The target is a MarR-family DNA-binding transcriptional regulator from Alphaproteobacteria.

Target sequence: MLATLFNTVPALVHDITRQVRYRFDARTRTIGVTRPQWRVLLVIARLDRPSQSEVAELLEVERITLCRMVDRLAEIGLVERRADPADRRVWRLHLTDKALPLIDRLSAIGEELESELLSVLTLEERDTLTDLLTRLRAGMASRDEDSAAADRNRAVA

Starting nanobody, numbered sequentially along the chain: EVQLVESGGGLVQPGGSLRLSCAASGRISNLNAMGWFRQAPGKGRELVASILTRFDVKYYPDSVEGRFTISRDNAKRMVYLQMNSLRAEDTAVYYCAAMKGIAEPDSVAYWGQGTQVTVSS

Modelled complex:
Amino acid sequence: MLATLFNTVPALVHDITRQVRYRFDARTRTIGVTRPQWRVLLVIARLDRPSQSEVAELLEVERITLCRMVDRLAEIGLVERRADPADRRVWRLHLTDKALPLIDRLSAIGEELESELLSVLTLEERDTLTDLLTRLRAGMASRDEDSAAADRNRAVA
Amino acid sequence: EVQLVESGGGLVQPGGSLRLSCAASGRISNLNAMGWFRQAPGKGRELVASILTRFDVKYYPDSVEGRFTISRDNAKRMVYLQMNSLRAEDTAVYYCAAMKGIAEPDSVAYWGQGTQVTVSS
Repeated sequence: MLATLFNTVPALVHDITRQVRYRFDARTRTIGVTRPQWRVLLVIARLDRPSQSEVAELLEVERITLCRMVDRLAEIGLVERRADPADRRVWRLHLTDKALPLIDRLSAIGEELESELLSVLTLEERDTLTDLLTRLRAGMASRDEDSAAADRNRAVA
Repeated sequence: EVQLVESGGGLVQPGGSLRLSCAASGRISNLNAMGWFRQAPGKGRELVASILTRFDVKYYPDSVEGRFTISRDNAKRMVYLQMNSLRAEDTAVYYCAAMKGIAEPDSVAYWGQGTQVTVSS
């Protein structure tokens, strides 16, 4: 309803993003882990052996909450804690081989949804759209670097 | 009709480094991962690194973990394998591969022609 009132480019992008997220969440309900759990798995996979503190900061959750989530993931064999060779007081999070098929399935769901989203476009239009969005993102990053960090808290976020 | 072309192989001394490159062309739809395999004389092909394209998730078997790094440059349609601390047992033909997923190494859909890496003193 609100997106119908505002047909600007940012409003359209926001509505599309919201609808894709809704459909992704619906399809991942059957993969055997909750949304908070697979978000942790993807962050561990992407950061490659992060500390628990690094994962908690990225996901913006309390350290105790993350610790409990990692405990549950370890109990079902998807994550292991290993001591950091350089500092044995630091625990590093490792995905197990059992987690890899789940990561593959999350990727496949993402590909399916992207294909469905883009199905109303020709292949040429899809390439053009990707190029345009990439240029917009790059342009925003350049303006942030050029315009002072004086706008402190990045209200644009 | 994906084409994969490897480069960067050669002769290197033990302890040395090489960077392999793989140029990908054609349509890679329905393929979620890229990987590097190697085949030593008289052996089958074995996975040495793979990367899941959507999430940029990397996988390494224990035999090469810590010494090899896979990476991508989407704009150039390139996949790289940085090999450090090379040993004689790393001598093999190295193949770039386009794969259905990071957890299914036997699901390679396309192979490159291969590039020889020889580690000897």

All structures and binding effects described here were computed by a model rather than measured.

The first candidate carried L52W, in CDR2. Per the model, the mutation probably lowered affinity for the target. Leu52 had rested against the target's Ile103 and Ser107. Tryptophan kept Ile103, reached Leu100 and hydrogen-bonded to Asp104, but lost Ser107. The added contacts may not have repaid the cost of fitting so large a ring here. The starting design remained the running best.

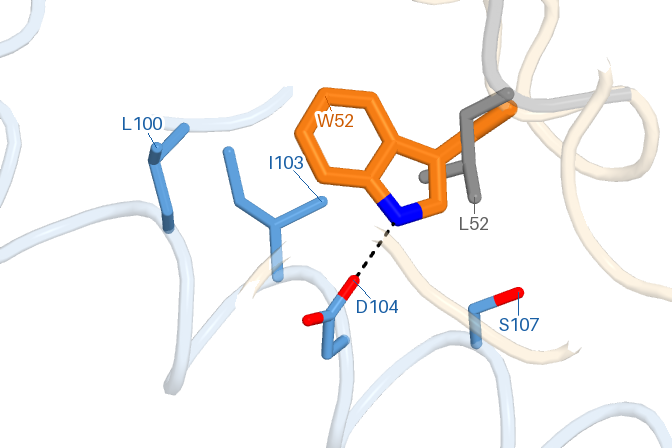
L52W near the target's Leu100, Ile103, Asp104 and Ser107, with the old side chain gray, the new one orange and target residues blue. In every panel, a dashed line is a polar contact in that particular model; only those that persist from model to model count as bonds in the text.

With N30G in CDR1 and V57A in CDR2 together, predicted binding improved. Position 30 had no stable target contact either way. Val57 had leaned on the target's Ala45, whereas alanine only grazed Ala45, Arg46 and Ile103. The neighboring binder residue, Lys58, gained hydrogen bonds to the backbone of Ala45 and Arg46. A smaller side chain may have let CDR2 settle closer, but neither mutation was tested alone. Both were carried forward.

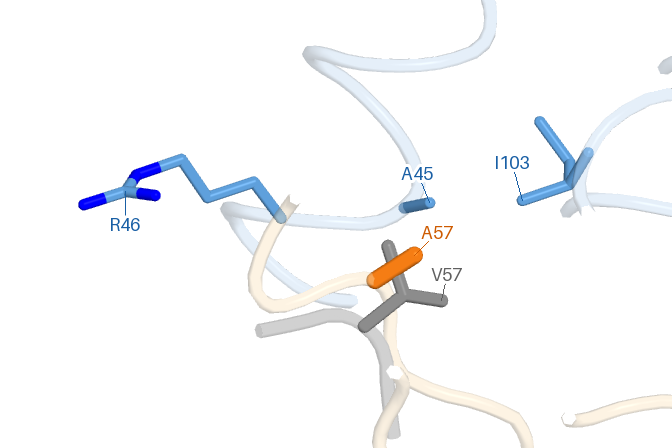
V57A beside the target's Ala45, Arg46 and Ile103.

The candidate combining D56M in CDR2 with G101Q in CDR3 was predicted to bind less tightly than the running best. Methionine still touched the target's Arg46 but could not reproduce the salt bridge made by Asp56. Gln101 made fuller contact with the target's Asp104 than glycine had, while the binder's Arg54 lost its salt bridge to Glu111. The missing charge pairs were a plausible cause, although the two mutations' effects could not be separated. Neither was kept.

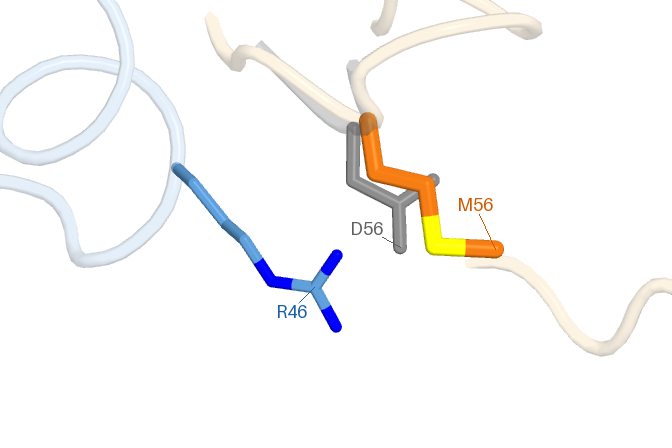
D56M beside the target's Arg46.

According to the model, R54K in CDR2 sharply lowered affinity. Arg54 had lain along the target's Ser107 and Gly110 and formed salt bridges with both Glu111 and Glu114. Lysine touched Glu111 but bridged only to Glu114 and left Ser107 and Gly110. Positive charge alone was evidently insufficient, perhaps because arginine's longer reach and broad guanidinium group let it serve several partners at once. Arginine stayed.

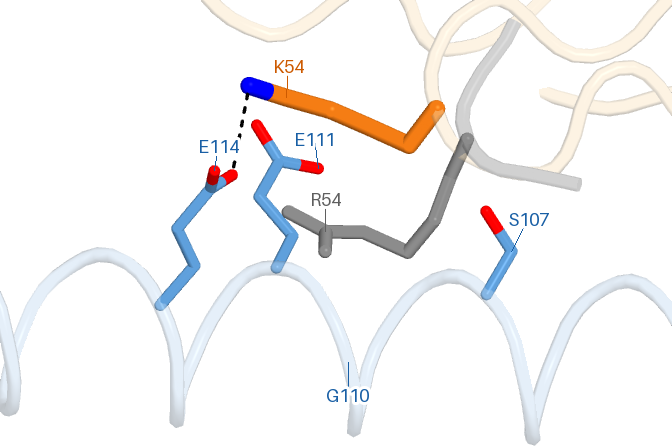
R54K among the target's Ser107, Gly110, Glu111 and Glu114.

As for E104T in CDR3, computed binding was essentially unaffected. The binder's Glu104 had only brushed the target's Asp104, and threonine did the same. Removing a negative charge near another might have been expected to help, but the contact was probably too marginal to matter. The mutation was not retained.

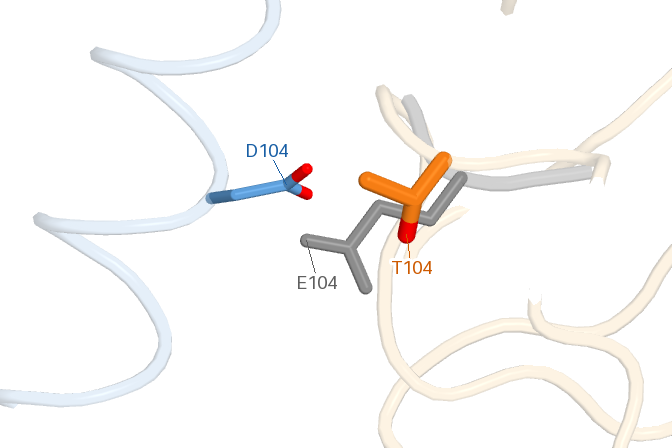
E104T near the target's Asp104.

Taken alone, L52N was predicted to give tighter binding than the running best. Asparagine exchanged leucine's nonpolar contacts with the target's Ile103 and Ser107 for a hydrogen bond to Ser107. The binder's Ala57 and Ile102 now both settled against Ile103. Together with the tryptophan result, this suggested a site suited to a compact polar residue that engages the serine and leaves room for its neighbors. L52N joined the running best.

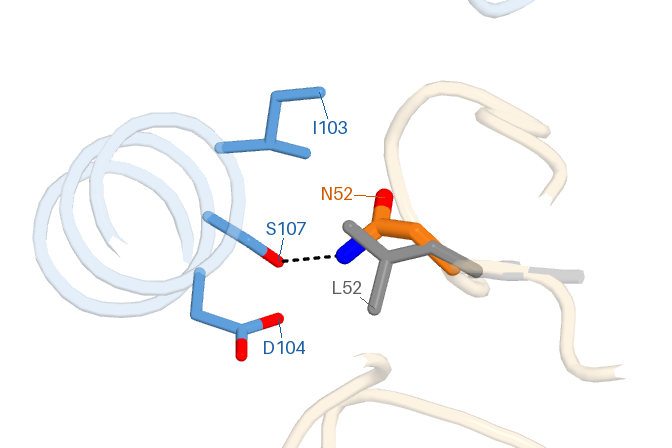
L52N near the target's Ile103, Asp104 and Ser107.

Per the model, R54P probably reduced affinity. Proline retained contact with the target's Ser107 but gave up arginine's salt bridge to Glu114 and its hydrogen bond to the Gly110 backbone. A new hydrogen bond from the binder's Asn32 to Glu111 apparently did not compensate. Like lysine, proline seemed unable to span this acidic stretch of helix, and it was discarded.

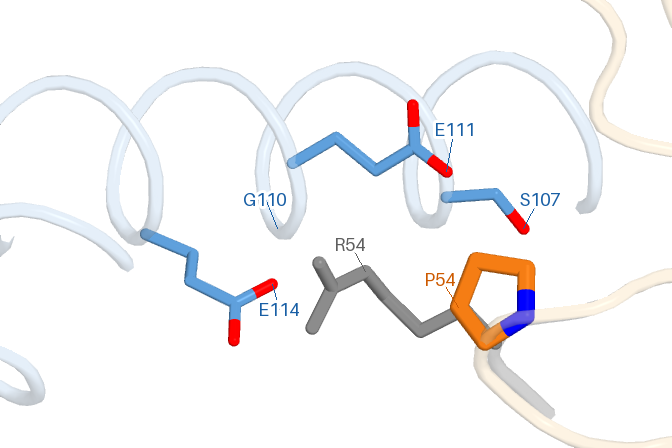
R54P with the target's Ser107, Gly110, Glu111 and Glu114.

With N32R in CDR1, predicted binding stayed about the same. Asn32 had touched only the target's Ser107, and arginine extended that contact to Ala108 and Glu111. It formed no salt bridge with the glutamate, however, and covering more surface brought no evident benefit by itself. The running best kept Asn32.

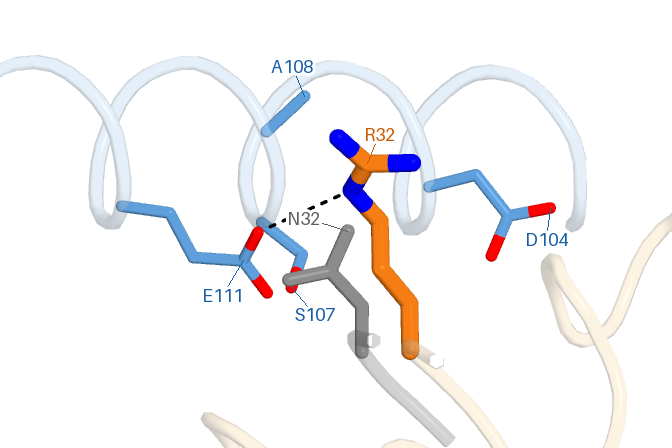
N32R near the target's Asp104, Ser107, Ala108 and Glu111.

The candidate bearing R27H, also in CDR1, was expected to bind about as tightly as the running best. Arg27 had formed a salt bridge with the target's Asp127, whereas histidine found no lasting partner. That ion pair lay outside the main site and probably contributed little, as is common for charges exposed to water. The mutation was not adopted.

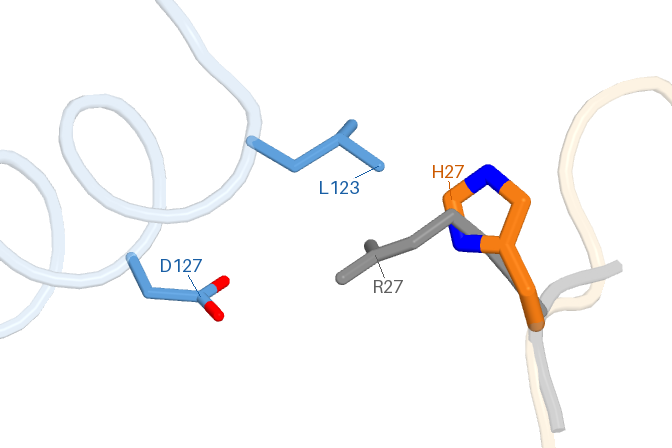
R27H near the target's Leu123 and Asp127.

In the model, I102K in CDR3 greatly lowered affinity. Ile102 had nestled against the target's Leu100 and Ile103 while its backbone hydrogen-bonded to Asp104. Lysine lost these interactions and merely skimmed Asp104. The binder's adjacent Ala103 also lost its Leu100 contact and its own backbone hydrogen bond to Asp104. A charged side chain on this hydrophobic patch appeared to have dislodged the loop, so isoleucine stayed.

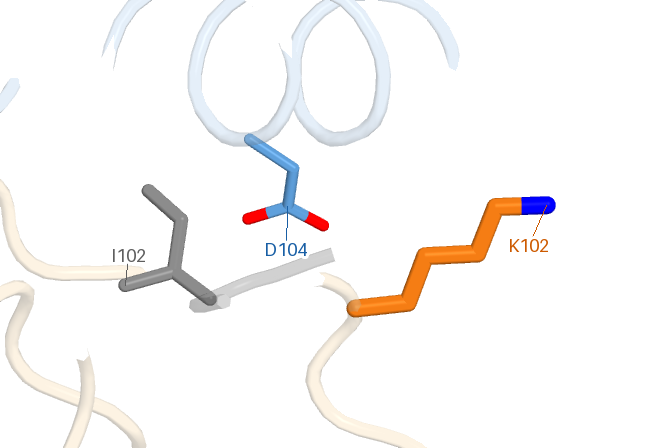
I102K near the target's Asp104, with the old binder laid onto the new pose.

When D56T was introduced, computed binding suffered. Threonine hydrogen-bonded to the target's Arg46 in place of aspartate's salt bridge, and the binder's Lys58 lost its hydrogen bond to the Arg46 backbone. This single mutation supported what the methionine candidate had only suggested: Arg46 seemed to favor a negatively charged partner over a neutral one. Asp56 was retained.

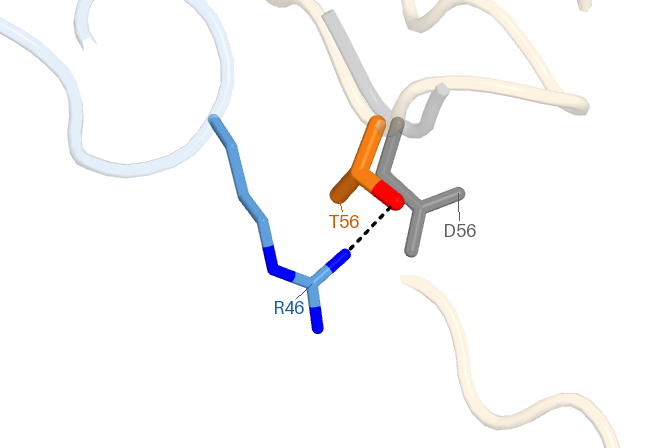
D56T beside the target's Arg46.

On its own, I102L was predicted to bind about as well as the running best. Leucine preserved isoleucine's contacts with the target's Leu100 and Ile103, along with the backbone hydrogen bond to Asp104. Set beside the lysine result, this implied that hydrophobic character mattered more here than the exact branching. The running best was unchanged.

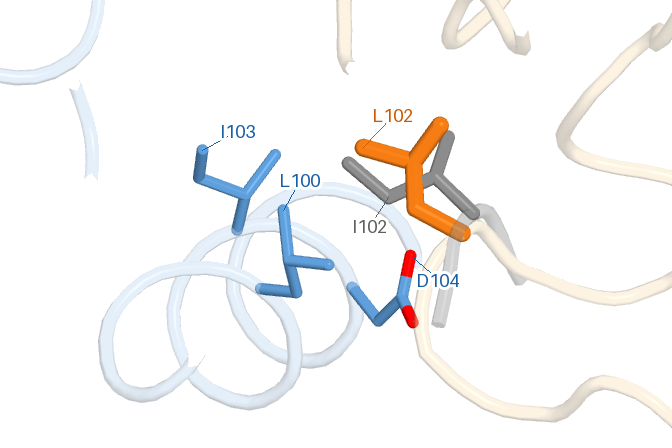
I102L against the target's Leu100, Ile103 and Asp104.

Per the model, Y59F in CDR2 probably did not alter affinity. Both rings lay against the target's Leu100, so the tyrosine hydroxyl appeared dispensable. The framework residue Glu65 picked up contacts with the target's Arg49, Arg82 and His94, without any net advantage. Tyr59 was left in place.

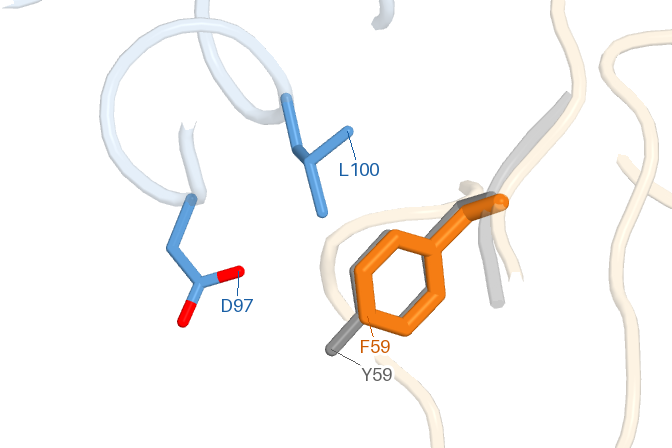
Y59F near the target's Asp97 and Leu100.

With R27W in CDR1 and F55I in CDR2 together, predicted binding weakened. Tryptophan lost Arg27's salt bridge to the target's Asp127. Phe55 had fitted against the target's Leu42, Leu106 and Ser107, with a backbone hydrogen bond to Arg46, but isoleucine reached only Ser107. The binder's Asp56 also lost its salt bridge, and Lys58 came near the like-charged Arg46. Since R27H had shed the Asp127 pairing harmlessly, F55I was the likelier cause, though it was not isolated. Both mutations were dropped.

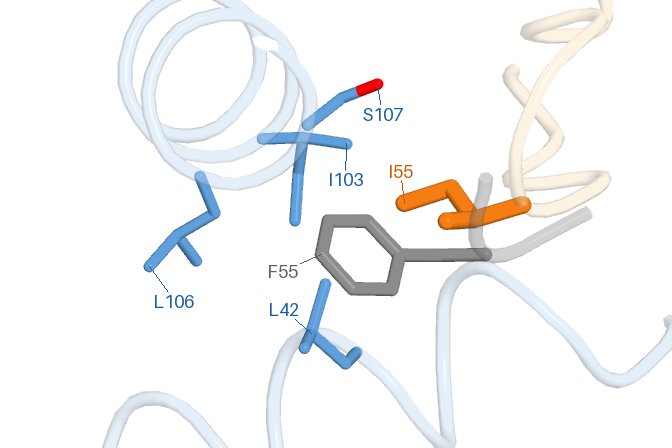
F55I with the target's Leu42, Ile103, Leu106 and Ser107.

The N32Y candidate was predicted to bind more tightly than the running best. Where asparagine had touched only the target's Ser107, tyrosine covered Ser107, Ala108 and Glu111 and hydrogen-bonded to the glutamate. The binder's Ser29 also bonded to Glu111, although CDR2 lost some contacts with Ala45 and Arg46. Arginine had covered the same residues without benefit, so the rigid ring and the added hydrogen bonds may have made the difference. N32Y was carried forward.

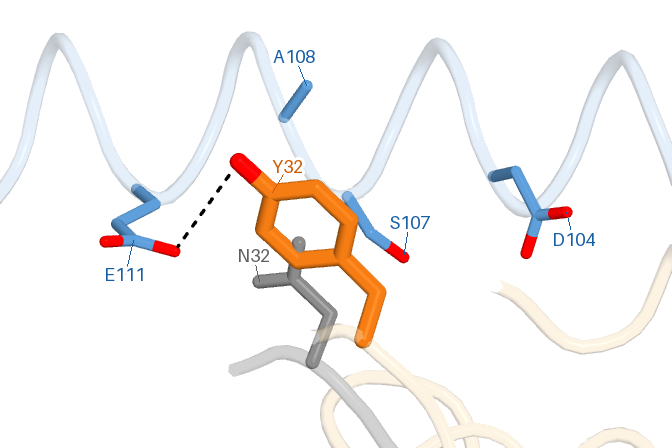
N32Y near the target's Asp104, Ser107, Ala108 and Glu111.

According to the model, Y32H probably lowered affinity. Histidine touched the same three target residues as tyrosine and also hydrogen-bonded to Glu111, while the binder regained a few contacts elsewhere. The contacts therefore did not explain the result, though the smaller, more polar ring may have fitted less snugly. Tyr32 was kept.

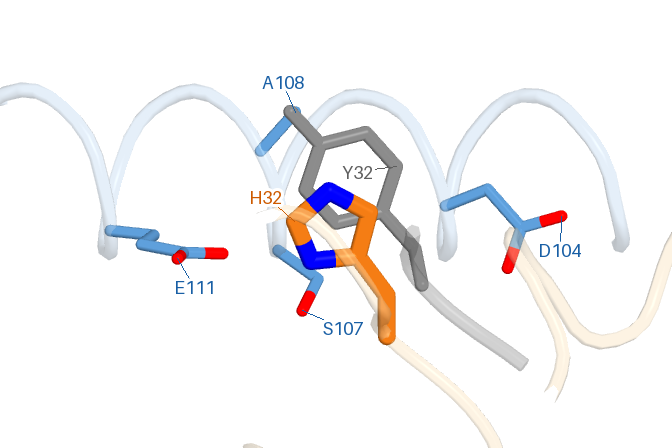
Y32H near the target's Asp104, Ser107, Ala108 and Glu111.

The best design overall carried N30G, N32Y, L52N and V57A. It had a confidently modelled interface and was predicted to bind far better than the starting nanobody.

Final sequence: EVQLVESGGGLVQPGGSLRLSCAASGRISGLYAMGWFRQAPGKGRELVASINTRFDAKYYPDSVEGRFTISRDNAKRMVYLQMNSLRAEDTAVYYCAAMKGIAEPDSVAYWGQGTQVTVSS

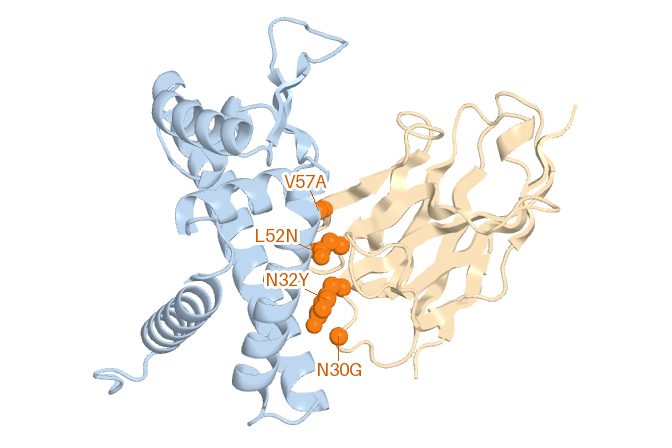
The final complex, with the target pale blue, the binder pale orange and side chains that differ from the start shown as orange spheres.

The predictions favored a binder that followed the changing chemistry of the target's surface from Leu100 to Glu114. At the Leu100 end, they favored an aliphatic residue at binder position 102 and tolerated either aromatic ring tried at 59, with the backbone of binder residues 102 and 103 hydrogen-bonding to the target's Asp104. In the middle, they favored a compact asparagine at 52 facing Ser107. At the acidic end, they favored Arg54 reaching Glu114 and Tyr32 bonding to Glu111. Alongside, Asp56 paired with the target's Arg46, and Phe55 covered its Leu42 and Leu106. Ala57 and Gly30 were supported only as a pair.

The predictions disfavored lysine at binder position 102 and at 54 most strongly. They also argued against proline at 54, tryptophan at 52, histidine in place of Tyr32, a neutral residue at 56 and probably a smaller side chain at 55. The single mutations at binder positions 27 and 104 made little difference, and extra contacts alone were no reliable sign of a better design.